# Design review: an antibody Fv against KhpA

A glutamate on the last strand of KhpA, a bacterial RNA-binding protein, places a negative charge directly beside a small hydrophobic patch. The surrounding site consists mostly of strands, with a polar loop at one end and a mix of acidic and basic side chains across its face.

Target sequence: MNYKDLVDYMVKSLVDHPDEVEIREVEGEKSTILELRVTKEDIGKVIGKHGRIARAIRTIINASATKSGKRVVLEILD

Starting design: VH: QVQLVQSGAEVKKPGASVKVSCKAFGYTFTRGLIHWVRQAPGQGLEWVGWIYPKTDDTNYAQKFQGRVTMTRDTSISTAYMELSRLRSDDTAVYYCARRVYRLLLGIIWGQGTMVTVSS VL: DIQMTQSPSSVSASVGDRVTIACRASESVDDELNWYQQRPGKAPQLLIYAANNLASGVPSRFSGSGSGTDFTLTINSLQPEDFATYYCQQDYSEPWTFGGGTKLEIK

Co-folded model of the target and the binder:
Amino acid sequence: MNYKDLVDYMVKSLVDHPDEVEIREVEGEKSTILELRVTKEDIGKVIGKHGRIARAIRTIINASATKSGKRVVLEILD
Amino acid sequence: QVQLVQSGAEVKKPGASVKVSCKAFGYTFTRGLIHWVRQAPGQGLEWVGWIYPKTDDTNYAQKFQGRVTMTRDTSISTAYMELSRLRSDDTAVYYCARRVYRLLLGIIWGQGTMVTVSS
Amino acid sequence: DIQMTQSPSSVSASVGDRVTIACRASESVDDELNWYQQRPGKAPQLLIYAANNLASGVPSRFSGSGSGTDFTLTINSLQPEDFATYYCQQDYSEPWTFGGGTKLEIK
């Protein structure tokens, strides 16, 4: 399971409009950038109270990325 | 309001370098990619590459590999594109642009910077 | 790279006409297709994003349709300010690639 599929699965489990979840994976020389788009009404569900959900997702991604040695960055676009 | 403001027009000789700036307003500069696109006079649009200000990572179109360098200064929310060993066919308007997702606008463009390379 | 083929390269039309411009991608770009209007000496301006969404401030006489590889920009009831060059652009993958443009001229 790659990082895009991992984020896709987690986010779709959290939101009211899973069919509107879009993730783009962009590869740089130093990092993999995951750009996440959800509906406006679902943004709060992905970020969570005080950012707790977003921080948890980022922690899981970074733990998974340790084996690759390449930085993975999650951008949640409002 | 999201806005990208670019530096002024440049006139250069063949063999020189040019550095175009793109200052971001209205959002957190480190969030999201800054793309660069150019348009030669009377021609279509051509993607040059992007910079990710958060990590300083880049991706350049193959045509520009070895001649283009993209940098940024996060303290002043400014991205830069430098093109070296200029040729007359590098004469173009250079734009910076930023992707915005469907809950906002699609893509926001800077006003463009004319770079003229002439002997 | 995904090649974008735009047709026609130019069209002559009168105020009030309906004009259709086609854009074909060499492989699927899903709905990640944008349309731009460019007047002489000006920067391109976004008209349509994600195939069929009007950008802020764009008149409703503009519409976009299509998905996958075949896309269409339609301008209903042309106005004098609509005489310009139009470009399609995919932002599905890098490099971003653009159609060759369609110049819309007054008849």

Numbering is sequential along each chain. Binder residues are marked heavy or light, and unmarked residues belong to the target. The glutamate is E75, and the patch is I33 and V73. Every structure and outcome here reflects a prediction of the interface, not a laboratory measurement. Each round mutates the working design, meaning the best so far, and is compared with it.

## 1. Heavy Y52D

After heavy Y52D, the binder is predicted to hold the target more loosely than the working design does. This CDR-H2 tyrosine lies against target I33, V73 and E75 and hydrogen-bonds to E75. The aspartate variant has no reliable pose. It probably suffers both from uncovering the hydrophobic patch and from bringing an acid toward E75. The tyrosine stays.

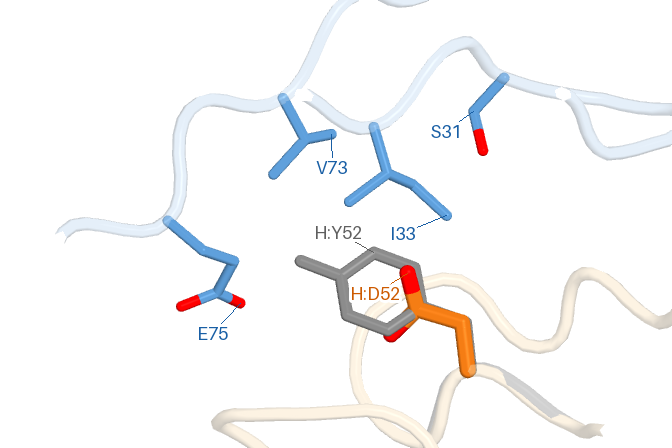
Heavy Y52D is laid onto the earlier pose, with the old side chain gray, the new one orange, and target S31, I33, V73 and E75 blue. Here and below, any dashes link polar atoms that lie close in one sampled model; the discussion ignores those that don't recur across predictions.

## 2. Heavy L105K

The heavy L105K variant outperforms the working design in predicted binding. The CDR-H3 leucine has no consistent target contact, and the lysine only grazes E22. Nearby, heavy R102 gains a backbone hydrogen bond to R37 and heavy L104 settles against E22 and R37, while heavy Y101 leaves R37. The benefit may come from a resettled loop as well as from positive charge near E22. The mutation carries forward.

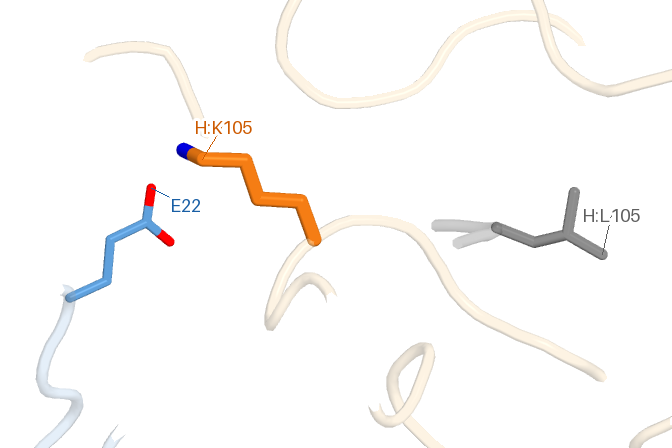
Heavy L105K appears beside target E22, with the old binder laid onto the new pose.

## 3. Heavy R99A

Checked in silico, heavy R99A looks like a large downgrade. The CDR-H3 arginine rests against target R24 despite their like charges, whereas alanine makes no lasting contact. The contacts just gained by heavy R102 and heavy L104 also disappear. The long side chain may support the loop in a way that outweighs any repulsion, and it stays.

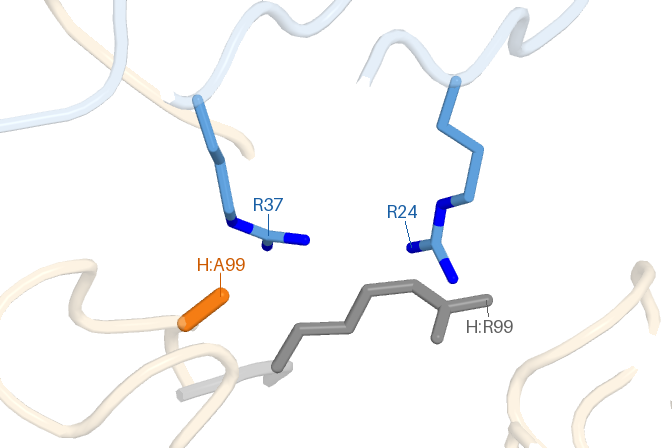
Heavy R99A is shown with target R24 and R37.

## 4. Heavy W50S

With heavy W50S, the modelled grip is far looser than the working design's. The CDR-H2 tryptophan covers target V26, E27, G28 and I33, where a strand runs into the loop. The serine variant cannot be placed with confidence, plausibly because a small polar group cannot replace that broad surface. The tryptophan is kept.

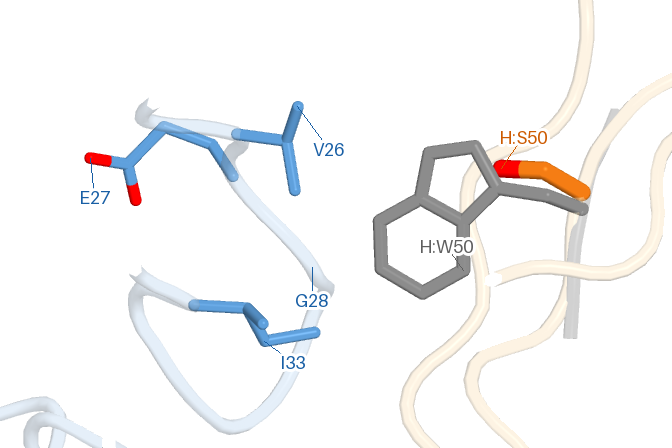
Heavy W50S is laid onto the earlier pose near target V26, E27, G28 and I33.

## 5. Heavy R102L

The heavy R102L variant underperforms the working design in computed binding. Leucine keeps this CDR-H3 position's contact with D78 but loses its backbone hydrogen bond to R37. CDR-H2 changes too: heavy W50 loses E27 and I33, and heavy T58 loses a backbone bond to E29, while heavy K54 gains V73 and heavy T55 gains S31 and R71. Such distant changes suggest a less favorable seating of the binder. The mutation is dropped.

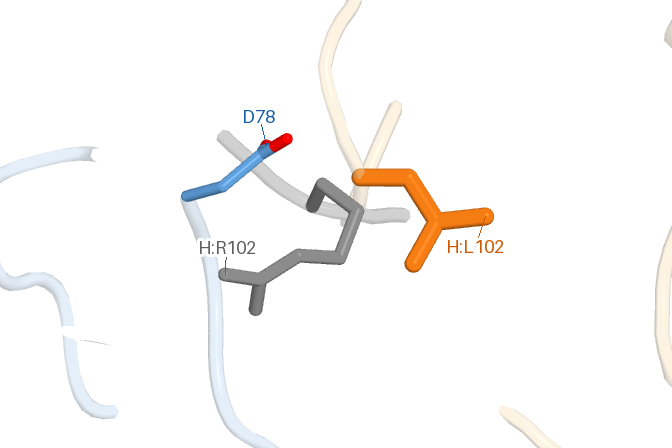
Heavy R102L appears with target D78, with the old binder laid onto the new pose.

## 6. Light E94D

In silico, light E94D looks like a wash. The CDR-L3 glutamate lies against V26, while the shorter aspartate just brushes E27. Heavy L104 loses E22, and heavy R102 approaches the like-charged K40. These changes appear to matter little overall, and the glutamate remains.

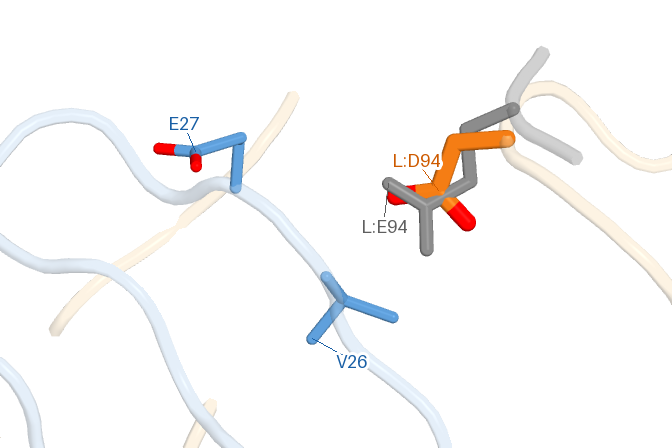
Light E94D is shown with target V26 and E27.

## 7. Heavy R31G + G32I + Y52F + D57S

After heavy R31G + G32I + Y52F + D57S, the binder is expected to hold on far more loosely than the working design does. No dependable pose emerges, so only the old contacts offer clues. In CDR-H1, heavy R31 touches E75 and forms a salt bridge with D78, while heavy G32 skims E35 and E75. In CDR-H2, heavy D57 nestles against the loop from G28 to K30, hydrogen-bonding to the backbone of E29, K30 and S31 and to the S31 side chain.

Serine is unlikely to reproduce that network, and phenylalanine lacks the hydroxyl that heavy Y52 offers E75. No single mutation can be blamed, and none is kept.

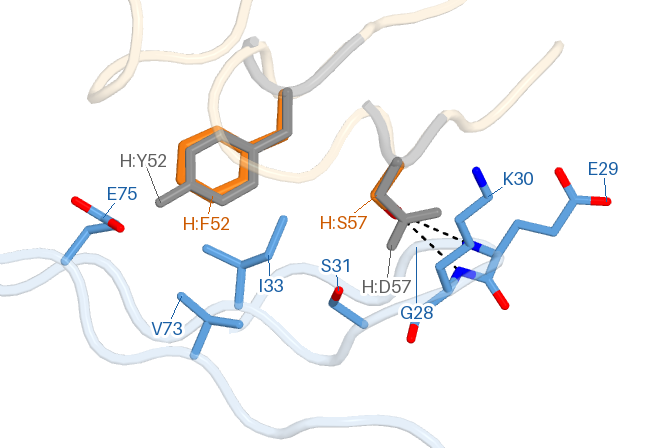
Heavy D57S + Y52F are shown with target G28, E29, K30, S31, I33, V73 and E75.

## 8. Heavy Y52M

Predicted binding of the heavy Y52M variant falls far below the working design's. Methionine still reaches I33, V73 and E75, but the hydrogen bond to E75 is gone. Together with round 1, this suggests that the position needs tyrosine's combination of a flat ring and a hydrogen-bond donor. The working design is unchanged.

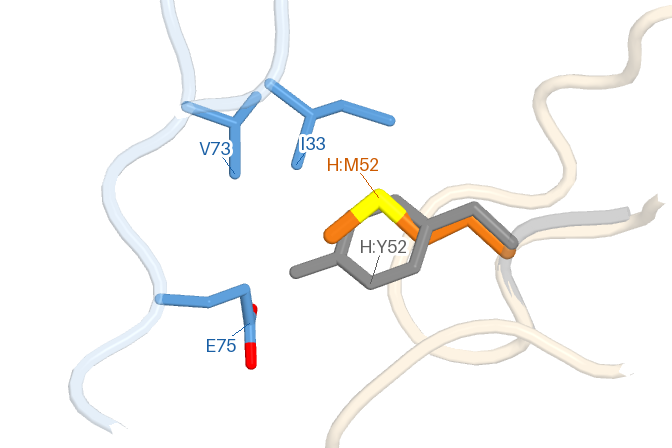
Heavy Y52M is shown against target I33, V73 and E75.

## 9. Heavy G32Y

By computation, heavy G32Y looks like an upgrade. Glycine hardly reaches E35 and E75, whereas tyrosine lies against L77 and hydrogen-bonds to the backbone and side chain of D78. It seems to fill unused space at the target's C-terminal end. Meanwhile, heavy R102 moves its backbone bond from R37 to E22, and heavy L104 loses E22 and L77. The tyrosine joins the working design.

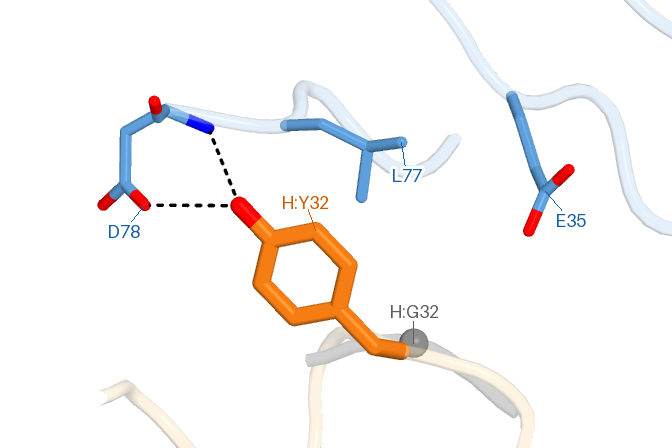
Heavy G32Y is shown with target E35, L77 and D78.

## 10. Heavy K54Y

With heavy K54Y, the predicted hold is far weaker than the working design's. The CDR-H2 lysine forms a salt bridge with E75, which a neutral tyrosine cannot make. The variant's placement is uncertain, so lost charge and added bulk are both possible causes. The lysine stays.

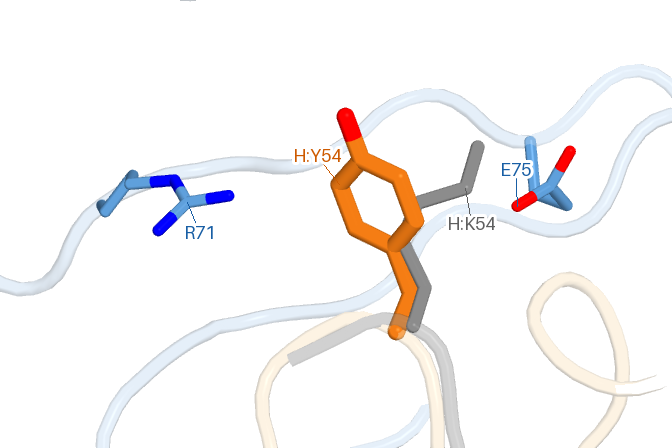
Heavy K54Y is laid onto the earlier pose beside target R71 and E75.

## 11. Heavy L103K

The heavy L103K variant parallels the working design in modelled binding. The CDR-H3 leucine contacts E20, R37 and V38 and makes a backbone hydrogen bond to R37. Lysine merely grazes E22, and heavy R102 loses its bond to E22. The contacts do not explain why these losses cost so little. The leucine is retained.

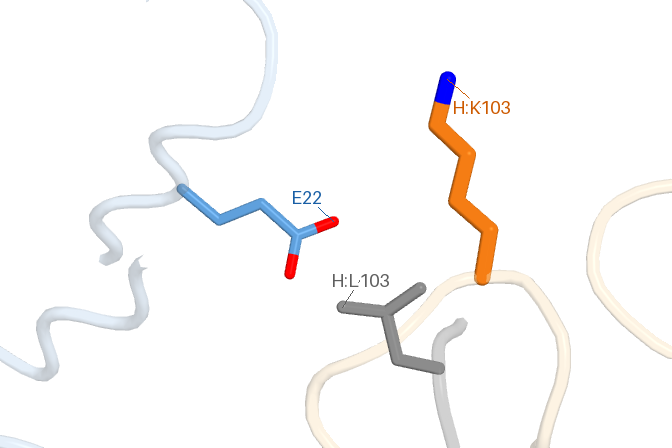
Heavy L103K appears near target E22, with the old binder laid onto the new pose.

## 12. Heavy R31S + Y32G + L103D + light E94R

Checked in silico, heavy R31S + Y32G + L103D + light E94R looks like a major downgrade. The shortened CDR-H1 residues give up L77 and D78 and scarcely reach E75, while heavy D103 finds no regular partner. Light R94 keeps V26 and forms a salt bridge with E35, but sits near the positive R24.

Like charges also meet between heavy K54 and R58, and between light E32 and E22. In CDR-H3, heavy R99 stops packing against R24, and hydrogen bonds to E35 and E22 are lost. The damage cannot be assigned to one mutation, and the set is discarded.

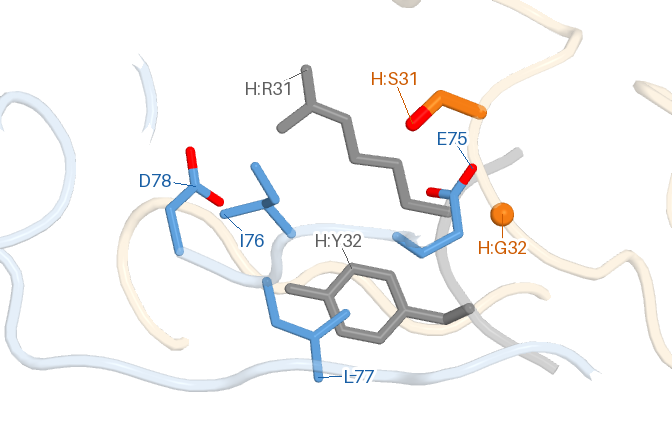
Heavy R31S + Y32G are shown with target E75, I76, L77 and D78.

## 13. Heavy T55I + Y101W + L103N + L104D

After heavy T55I + Y101W + L103N + L104D, the binder is predicted to hold on more tightly than the working design does. Heavy W101 gives up the tyrosine's hydrogen bond to E35 but extends its packing from E22, E35 and L77 to R24 and R37. Heavy D104 turns a glancing contact with R37 into a salt bridge, while heavy N103 leaves R37 and V38 and only skims E20.

In CDR-H2, heavy T55 barely reaches K30 and R71, whereas heavy I55 and its neighbor heavy D56 make backbone hydrogen bonds to K30. Light E94 also gains a salt bridge with R24. Broader packing and better charge pairing plausibly contribute, but the credit belongs to the set, which carries forward whole.

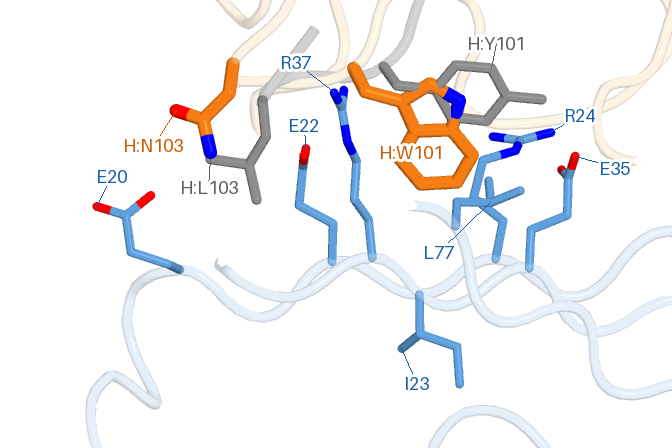
Heavy Y101W + L103N are shown with target E20, E22, I23, R24, E35, R37 and L77.

## 14. Heavy K54Y

On this new background, heavy K54Y greatly underperforms the working design in predicted binding. The tyrosine rests on V73, and the salt bridge with E75 is gone. Heavy L33 loses E35, and the backbone bonds from heavy I55 to K30 and from heavy R102 to E22 vanish. Read with round 10, this suggests that an aromatic ring cannot replace the charge pair. The lysine stays.

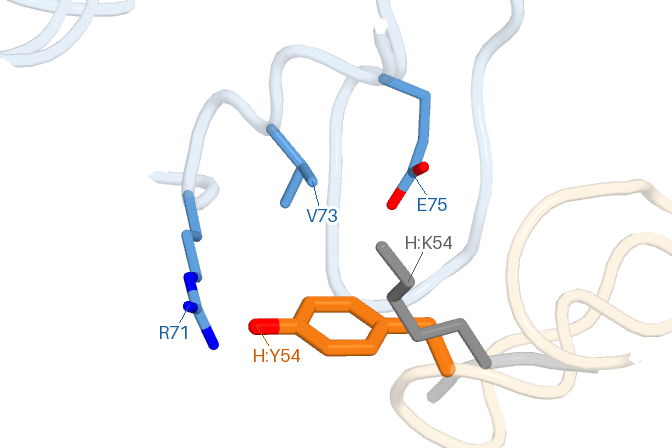
Heavy K54Y is shown with target R71, V73 and E75.

## 15. Heavy Y32G

In silico, heavy Y32G looks like a large downgrade. In the working design the tyrosine lies against L77, though it no longer bonds to D78. Glycine only brushes E75. Heavy W101 and heavy R102 lose contacts with E22, heavy D104 loses its salt bridge with R37, and light E32 approaches the like-charged E22. The ring may therefore help position CDR-H3 as well as cover L77, and it is kept.

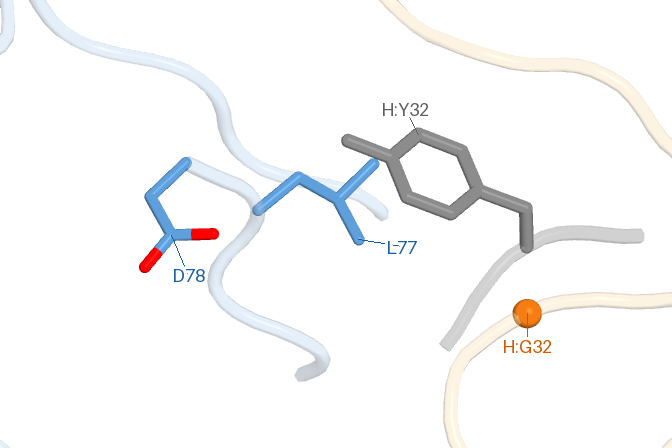
Heavy Y32G is shown with target L77 and D78.

## The final design

The best design comes from round 13 and carries heavy G32Y + T55I + Y101W + L103N + L104D + L105K, with the light chain unchanged. Its predicted binding is far better than the starting design's, and its interface is modelled with confidence.

Final sequence: VH: QVQLVQSGAEVKKPGASVKVSCKAFGYTFTRYLIHWVRQAPGQGLEWVGWIYPKIDDTNYAQKFQGRVTMTRDTSISTAYMELSRLRSDDTAVYYCARRVWRNDKGIIWGQGTMVTVSS VL: DIQMTQSPSSVSASVGDRVTIACRASESVDDELNWYQQRPGKAPQLLIYAANNLASGVPSRFSGSGSGTDFTLTINSLQPEDFATYYCQQDYSEPWTFGGGTKLEIK

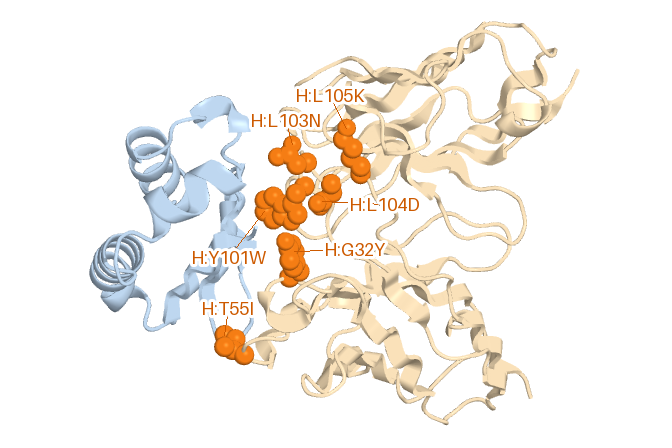
The whole final complex is shown with the target pale blue, the binder pale orange, and side chains that differ from the start as orange spheres.

## What KhpA wants from a binder

The predictions favor a heavy-chain interface that combines aromatic packing with well-placed charges. Around E75, they favor heavy Y52, which covers I33 and V73 while donating a hydrogen bond, and heavy K54 as the salt-bridge partner. Large rings are also preferred at heavy W50, over V26 to G28, and at heavy Y32, against L77. Heavy D57 bonds to the target loop and heavy R31 pairs with D78, though neither is tested alone.

In CDR-H3, the predictions favor arginine at heavy 99 and 102 and lysine at heavy 105. A broad ring at heavy 101 and an acid at heavy 104 facing R37 are supported only as part of a group. Heavy 103 appears more tolerant, and light 94 accepts either acid when tested before its salt bridge with R24 forms.

The predictions argue against shrinking the aromatic anchors, offering E75 an acid or only hydrophobic contact, and trimming heavy R99 merely because it sits beside another arginine.